A single arginine is the only positively charged side chain at this site, where it shares a helix with a glutamine, a methionine, a leucine and an alanine. The target is the STAS/SEC14 domain-containing protein from Sphingomonas, possibly one domain of a longer chain.

Target sequence: MTLIPIADDPAFAAGIDPATRRLDFALFGHWDLPTVTRFETAIRATVARLPSLGIRPGDQVALFDTTRFTVQSPDVLAALGRIASDPRVTSRRIALVLASALLRMQAKRAMPHLAFFDSRDAALGWLAGNEPPPA

That arginine is Arg109. Along the same helix lie Gln106, Met105, Leu102 and Ala101, with Ser100 and Ala99 in the loop just before it. Pro74 and Asp75 belong to another helix, while His30, Thr70, Val71, Gln72 and Ser73 lie in loops. The site therefore offers greasy, polar and charged surface side by side.

The binder is a 91-residue helical minibinder.

Starting design: MSKKKVERMKELIEEIIEALEEKSGELTEKQKKYLEEFKELRKVFEEAEDEEEYFEDAKELIKLFLKSDEDDGGELFDFFKEGFEEIEDDD

A model of the two together, with the target as the first chain:
């Protein structure tokens, strides 16, 4: 399976897997607010491509790979939390893959409604509806 | 008093880093991950405009580390638990 690339930024990558109706994002490093703004633009562009692929916006699932994403400031976390709750860009299921306990604690406070996973495979299984969310 | 607790927290983080680095060739993968997280947290405190913003995150990371060490039968829980309790004490 090859992702359709939508954005390739030093701080993130965005793509679509149309076979599984899945948005795929990877986040890197330590961000500032301008970076969050660019990320929001990339998310909107990614969602905007869905009709051309035969996917109704909102029917897709999303995976955010944050295994190379570090601790973030409270301002960045708040901005990301607002994006995660924005109905214009939200997905039917949203999974975060995390490697850091510190980032997990930050993300759970800022985005408690998302599903959190330690591995990409577990996240993909849940996004397909095959597994319950983690405890 | 809050400022004194932040300084105790930073001292505890440094002590944990030093203890993990002394074991360097003997660290489990889990311990290696915690070492990197504590180093990142140390850097965050050095660069922060308001160190108190990160105090609760740091406290929870230490708590998770010590619980993980205790569950694995390690020695670090016993060594650091008193210092951690002092940080929790003035809720």
């Amino acid at each position: 399976m090859t992702l359709i690339p939508i954005a390739d930024d030093p701080a993130f990558a965005a793509g679509i897997d149309p076979a599984t109706r899945r948005l795929d994002f990877a986040l890197f490093g330590h961000w500032d607010l301008p970076t969050v703004t660019r990320f929001e633009t990339a998310i909107r562009a990614t969602v905007a491509r869905l009709p051309s692929l035969g996917i109704r916006p909102g029917d897709q699932v999303a995976l955010f790979d944050t295994t190379r994403f570090t601790v973030q400031s409270p301002d960045v976390l708040a901005a990301l939390g607002r994006i995660a709750s924005d109905p214009r860009v939200t997905s039917r299921r949203i999974a975060l893959v995390l490697a850091s306990a510190l980032l997990r604690m930050q993300a759970k406070r800022a985005m408690p409604h998302l599903a959190f996973f330690d591995s990409r495979d577990a996240a993909l299984g849940w996004l397909a509806g095959n597994e319950p969310p983690p405890a | 008093m809050s400022k004194k607790k932040v300084e105790r927290m930073k001292e505890l983080i440094e002590e944990i880093i030093e203890a993990l680095e002394e074991k360097s060739g003997e660290l489990t993968e889990k311990q290696k991950k915690y070492l990197e997280e504590f180093k990142e947290l140390r850097k965050v405190f050095e660069e922060a405009e308001d160190e108190e913003e990160y105090f609760e995150d740091a406290k929870e990371l230490i708590k998770l580390f010590l619980k993980s060490d205790e569950d694995d039968g390690g020695e670090l829980f016993d060594f650091f638990k008193e210092g951690f309790e002092e940080i929790e004490d003035d809720d």

Structures and binding changes alike were computed with a structure prediction model, and nothing was measured in the lab. The starting design had no reliable predicted placement on the target, so its contacts could not be described. Each design below is compared with the current lead, which at the outset was the starting design.

### Design 1: Glu40Pro/Asp57Ser/Glu60Arg

Glu40Pro/Asp57Ser/Glu60Arg was flagged as probably looser than the current lead, which stood. Position 40 is in helix 2, and 57 and 60 are in helix 3. Neither version gave a trustworthy pose. Proline generally disrupts helices, which may have contributed, but the three mutations were not separated.

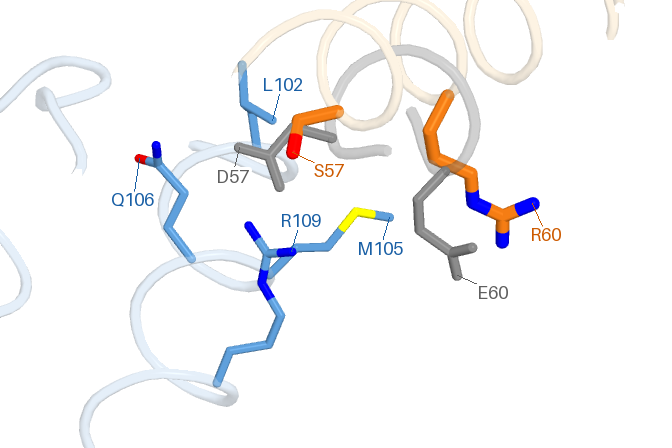
Asp57Ser and Glu60Arg in close-up, with the old side chains gray, the new ones orange, and target residues Leu102, Met105, Gln106 and Arg109 blue. Only one of the repeated predictions is pictured each time, with dashes for its possible hydrogen bonds; a bond that most other predictions lack is treated as absent in the text.

### Design 2: Glu37Trp/Glu60Tyr/Leu64Val

Annotation for Glu37Trp/Glu60Tyr/Leu64Val: probably a worse binder. The lead was kept. Two acids, one in helix 2 and one in helix 3, became large aromatics, and a helix 3 leucine was trimmed. With no dependable pose before or after, the contacts do not explain the result.

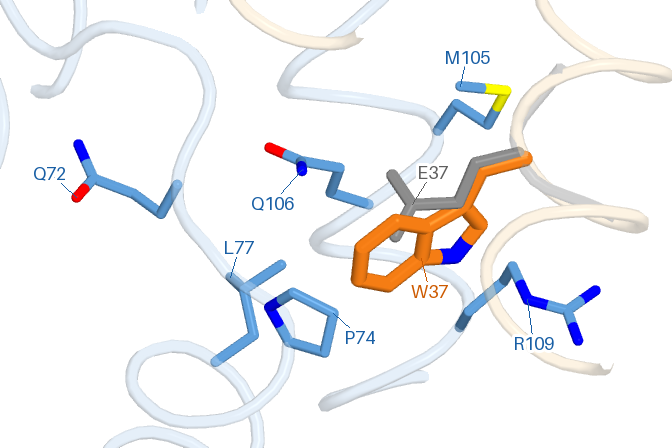
Glu37Trp, with the old binder laid onto the new pose, near target residues Gln72, Pro74, Leu77, Met105, Gln106 and Arg109.

### Design 3: Glu53Tyr/Asp57Asn/Leu61Val

For Glu53Tyr/Asp57Asn/Leu61Val, the model expected binding to fall, and the lead was unchanged. All three positions are in helix 3. Together the mutations removed two negative charges and shortened a hydrophobic side chain. Neither pose was reliable, so the loss cannot be assigned to any one of them.

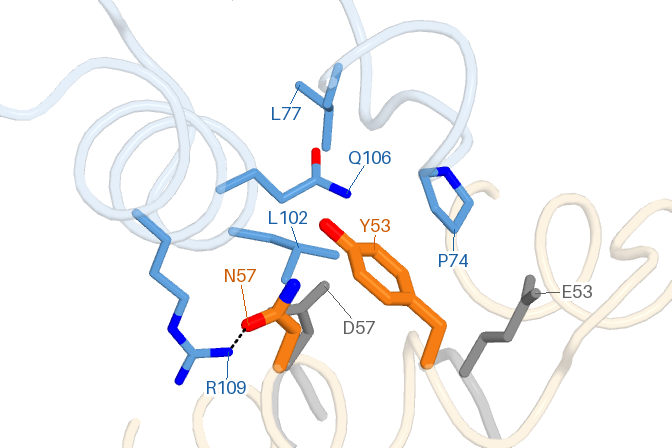
Asp57Asn and Glu53Tyr, with target residues Pro74, Leu77, Leu102, Gln106 and Arg109.

### Design 4: Lys33Ile

Lys33Ile was flagged as probably indistinguishable from the current lead and was not carried forward. It replaced a charged helix 2 side chain with a branched hydrophobic one. The placement remained uncertain, leaving no contacts by which to judge the exchange.

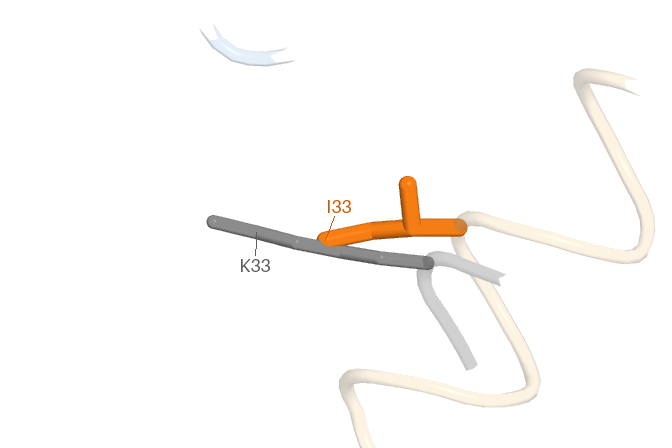
Lys33Ile in helix 2 of the binder, with no target residue close enough to be drawn.

### Design 5: Tyr54Arg

Annotation for Tyr54Arg: probably a worse binder. The lead stood. This helix 3 mutation exchanged an aromatic ring for a long, positively charged chain. Losing the ring may have mattered, but without a dependable pose that remains a guess.

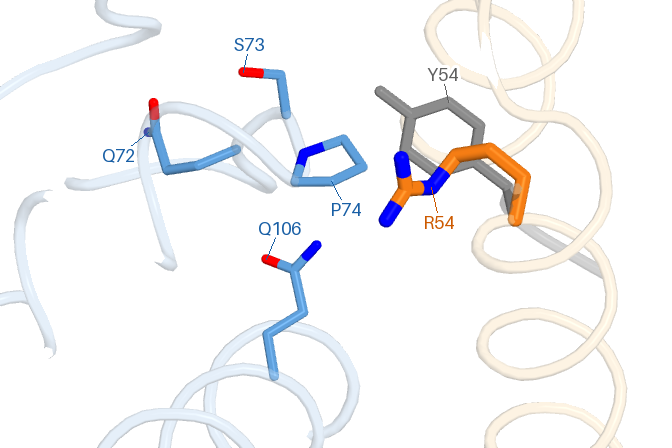
Tyr54Arg, with target residues Gln72, Ser73, Pro74 and Gln106.

### Design 6: Leu61Phe

For Leu61Phe, the model expected binding to rise sharply, and Phe61 was carried forward in a new lead. The starting leucine had no describable contacts. In a now confident pose, Phe61 of helix 3 lay against target Ala101, Leu102 and Met105. Its larger aromatic surface probably suited this greasy patch better.

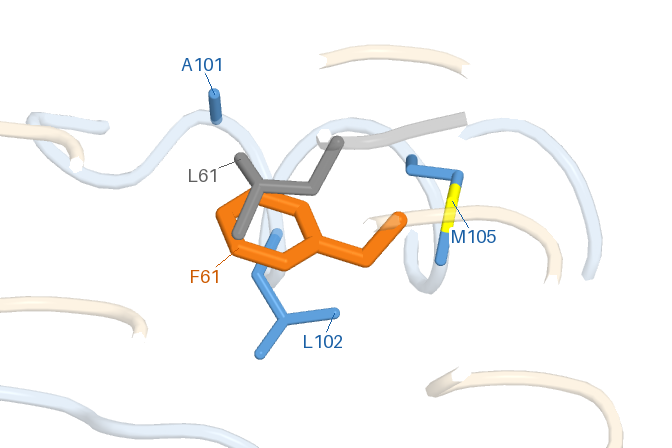
Leu61Phe, with target residues Ala101, Leu102 and Met105.

### Design 7: Asp57Tyr

Asp57Tyr was flagged as probably much looser than the current lead, which was retained. In the lead, Asp57 of helix 3 hydrogen-bonded to target Gln106 and formed a salt bridge with Arg109. With tyrosine the reliable pose disappeared. Tyrosine carries no negative charge to pair with the arginine, a likely part of the loss.

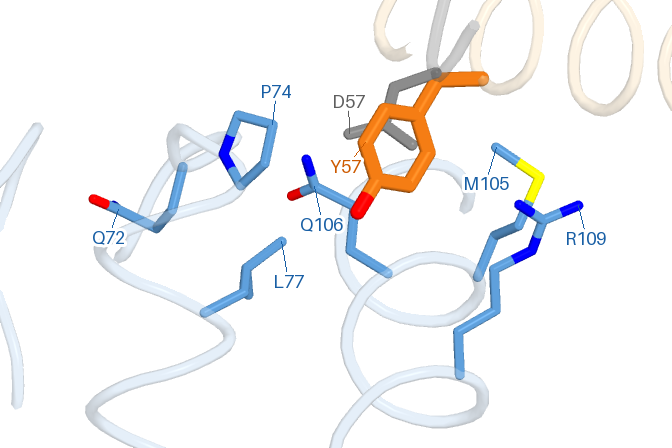
Asp57Tyr, with target residues Gln72, Pro74, Leu77, Met105, Gln106 and Arg109.

### Design 8: Val44Lys

Annotation for Val44Lys: probably a much worse binder. The lead was kept. Val44, in helix 2, had rested against target Val71, one small hydrophobic side chain against another. Lysine left no trustworthy pose, plausibly because its charge was poorly suited to that greasy contact.

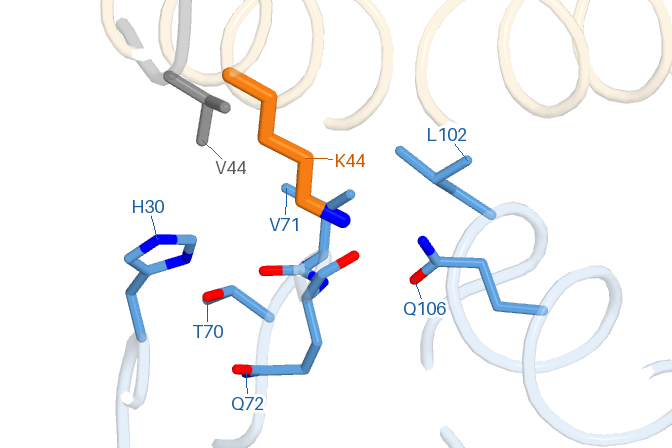
Val44Lys, with the variant laid onto the earlier design's pose, near target residues His30, Thr70, Val71, Gln72, Leu102 and Gln106.

### Design 9: Glu7Lys

For Glu7Lys, the model expected binding to hold, and the mutation was not adopted. Position 7 is in helix 1 and had no lasting contact with the target as either glutamate or lysine. Even a full reversal of charge there probably had little to act on.

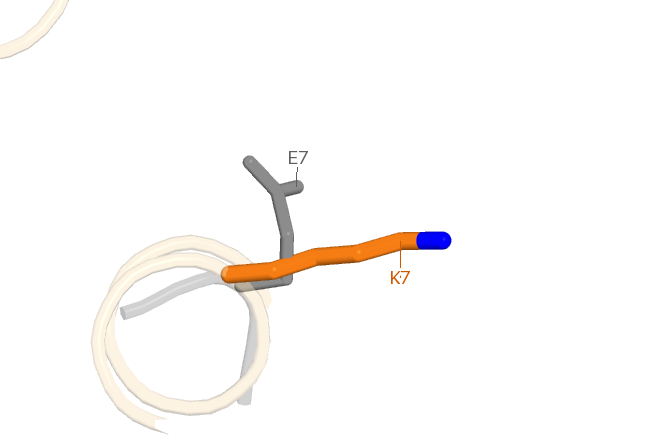
Glu7Lys in helix 1 of the binder, with no target residue close enough to be drawn.

### Design 10: Glu60Asp

Glu60Asp was flagged as probably indistinguishable from the current lead, which kept its glutamate. Glu60, in helix 3, touched target Met105. Asp60 kept that contact and added a salt bridge with Arg109, yet the predicted gain was nil. The contacts do not explain why the extra pairing brought no benefit.

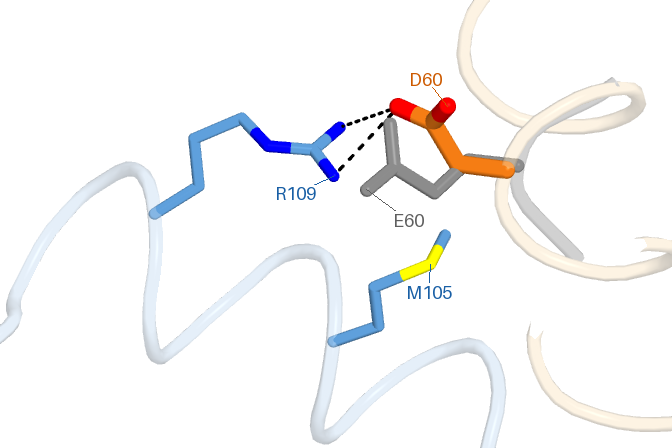
Glu60Asp, with target residues Met105 and Arg109.

### Design 11: Glu37Asp

Annotation for Glu37Asp: probably a much better binder. Asp37 was carried forward alongside Phe61. Both acids, in helix 2, hydrogen-bonded to target Ser100 and to the backbone of Ala101 and Leu102. The shorter aspartate kept these bonds while its packing moved from Ala101 to Leu102. Elsewhere, binder Tyr34, Leu41 and Tyr54 gained contacts with target Ala101, Leu102 and Val71, respectively, while Lys33 lost a hydrogen bond to the backbone of Ala99 and Asp57 lost its packing against Gln106. The smaller side chain may have allowed a better overall fit.

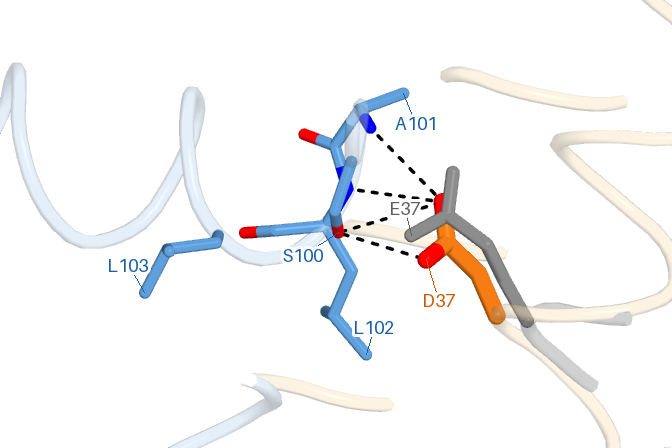
Glu37Asp, with target residues Ser100, Ala101, Leu102 and Leu103.

### Design 12: Glu53Arg

For Glu53Arg, the model expected binding to fall sharply, so the lead stood. Glu53, in helix 3, sat near target Asp75, a pairing of like charges. Arginine might have been expected to relieve that repulsion, but the confident pose was lost instead. The listed contacts do not explain this.

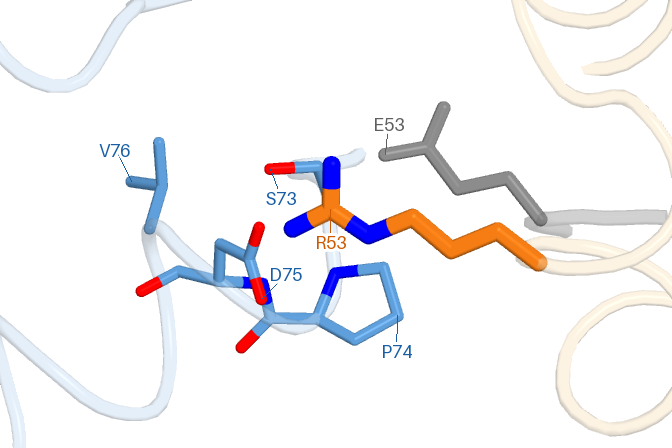
Glu53Arg, with the variant laid onto the earlier design's pose, near target residues Ser73, Pro74, Asp75 and Val76.

### Design 13: Asp37Ser/Glu40Val/Tyr54Trp

Asp37Ser/Glu40Val/Tyr54Trp was flagged as probably much looser than the current lead, which was retained. The lead had Asp37 bonded to target Ser100 and the backbone of Ala101 and Leu102, Glu40 against Thr70, and Tyr54 bonded to His30 while touching Val71 and Ser73. No reliable pose survived. Losing the charge at 37 may have contributed, but the three effects cannot be separated.

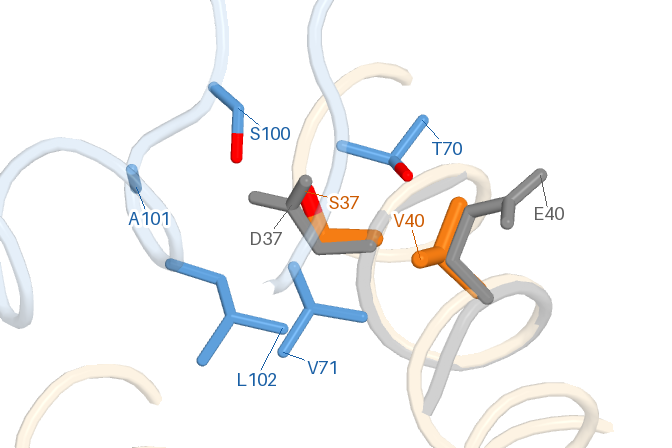
Asp37Ser and Glu40Val, with the variant laid onto the earlier design's pose, near target residues Thr70, Val71, Ser100, Ala101 and Leu102.

### Design 14: Leu41Ile/Glu60Val/Phe61Ile

Annotation for Leu41Ile/Glu60Val/Phe61Ile: probably a much worse binder. The lead was unchanged. Leu41 had touched target Leu102, Glu60 had contacted Met105 and paired with Arg109, and Phe61 had covered Ala101, Leu102 and Met105. The trusted pose vanished. Valine cannot form the salt bridge and isoleucine lacks the aromatic ring, so either change could have contributed.

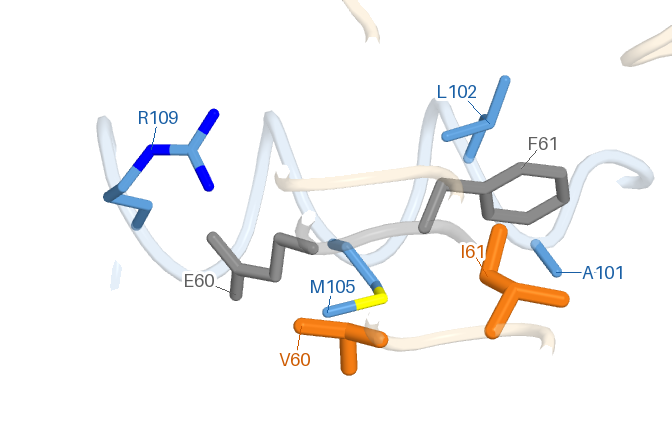
Phe61Ile and Glu60Val, with target residues Ala101, Leu102, Met105 and Arg109.

### Design 15: Asp37Ser/Val44Leu/Tyr54Ile

For Asp37Ser/Val44Leu/Tyr54Ile, the model expected binding to fall sharply, and the lead was kept. The binder shifted on the target. Ser37 retained only a marginal contact with Leu102, while Leu44 and Ile54 lost their predecessors' contacts with Val71 and, for position 54, His30 and Ser73. Isoleucine has no polar group to replace tyrosine's hydrogen bond, though the combined loss cannot be pinned on one mutation.

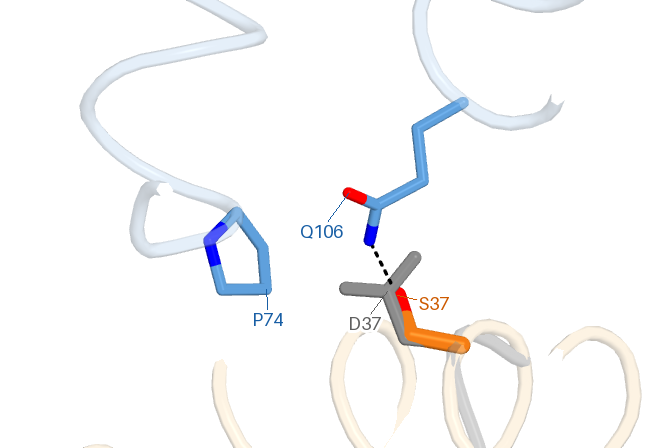
Asp37Ser, with the old binder laid onto the new pose, near target residues Pro74 and Gln106.

### Design 16: Glu11Asp/Lys33Ile/Glu40Asn

Glu11Asp/Lys33Ile/Glu40Asn was flagged as probably tighter than the current lead, and all three mutations were carried forward. Position 11, in helix 1, had no steady target contact before or after. In helix 2, Lys33 had only grazed Ala99, whereas Ile33 nestled against Ser100 and Ala101. Asn40 kept its predecessor's contact with Thr70. The new hydrophobic contact at 33 is a plausible source of the gain, but no design isolated it in this context.

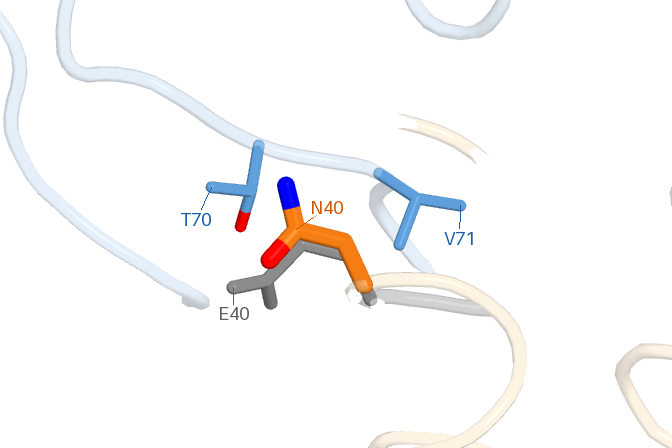
Glu40Asn, with target residues Thr70 and Val71.

### Design 17: Asp37Val

Annotation for Asp37Val: probably a much worse binder. The lead stood. Asp37 had supplied hydrogen bonds to target Ser100 and to the backbone of Ala101 and Leu102. Valine's side chain can form none of these, which probably explains much of the loss of a dependable pose.

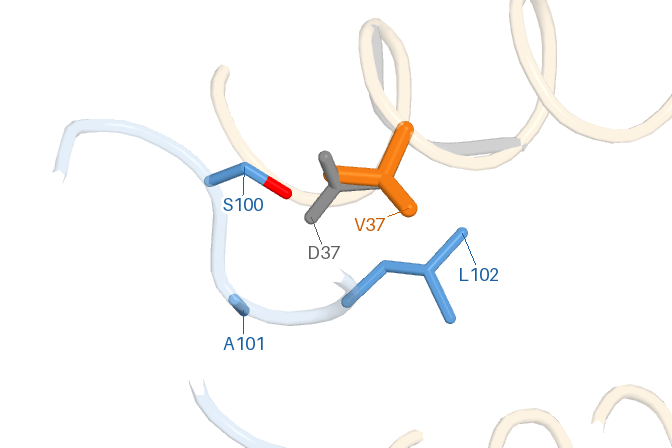
Asp37Val, with the variant laid onto the earlier design's pose, near target residues Ser100, Ala101 and Leu102.

### Design 18: Phe61Leu

For Phe61Leu, the model expected binding to fall, and the lead kept its phenylalanine. Leu61 still touched target Leu102 but lost Ala101 and Met105. Asp57 gained contact with Met105, and Glu53 no longer sat near Asp75. The smaller, non-aromatic side chain probably covered too little of the greasy patch.

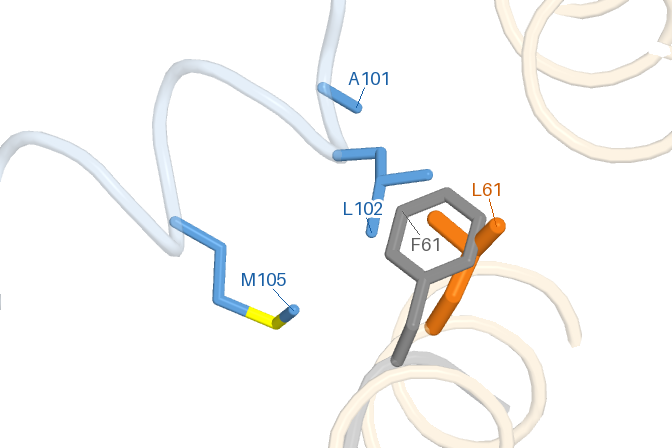
Phe61Leu, with target residues Ala101, Leu102 and Met105.

### Design 19: Asp37Ile

Asp37Ile was flagged as probably much looser than the current lead, which was retained. Isoleucine replaced the aspartate that bonded to target Ser100 and to the backbone of Ala101 and Leu102, and no trustworthy pose remained. As a purely hydrophobic side chain, it probably left those polar partners unsatisfied.

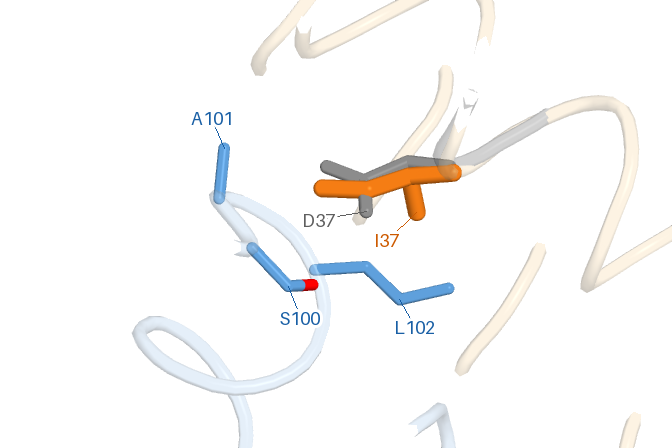
Asp37Ile, with the variant laid onto the earlier design's pose, near target residues Ser100, Ala101 and Leu102.

### Final design and lessons for this target

The overall best was the lead set by design 16, carrying Glu11Asp, Lys33Ile, Glu37Asp, Glu40Asn and Leu61Phe. It was predicted to bind far better than the starting design, through a confident interface.

Final design: MSKKKVERMKDLIEEIIEALEEKSGELTEKQKIYLEDFKNLRKVFEEAEDEEEYFEDAKEFIKLFLKSDEDDGGELFDFFKEGFEEIEDDD

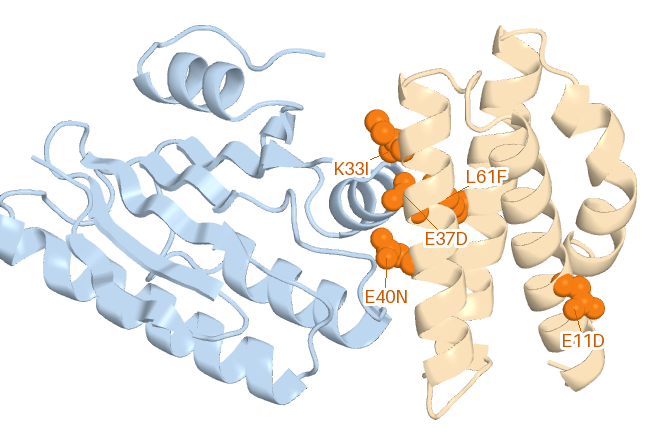
The whole final complex, with the target pale blue, the binder pale orange, and side chains that differ from the start shown as orange spheres.

The predictions favored a binder that lays helices 2 and 3 across the target's 99–109 stretch and its neighboring loops. Position 61 called for a large aromatic: phenylalanine outperformed leucine in both directions, while valine and isoleucine failed only in combinations. Position 37 called for a short acid. Aspartate surpassed glutamate, and valine and isoleucine each failed alone; serine and tryptophan were tried only alongside other mutations.

Near target Arg109, the predictions favored keeping negative charge. Tyrosine at 57 was strongly disfavored, and at 60 either acid served equally well. Arginine, tyrosine and valine at 60 appeared only in losing combinations.

Around target His30 and Val71, a small hydrophobic residue at 44 and a tyrosine at 54 were favored. Lysine at 44 and arginine at 54 each did worse alone. Leucine at 41 contacted target Leu102, but its replacement was never isolated. Isoleucine at 33 and asparagine at 40 belonged to a winning combination, so their individual value is unsettled, and isoleucine at 33 had been neutral alone in the starting design. Glutamate at 53 is best left in place despite its proximity to Asp75, for reasons the contacts do not reveal.

Above all, the predictions advise against greasy side chains where aspartate 37 meets Ser100 and the nearby backbone, against lysine beside Val71, and against trimming the aromatic that covers Ala101, Leu102 and Met105.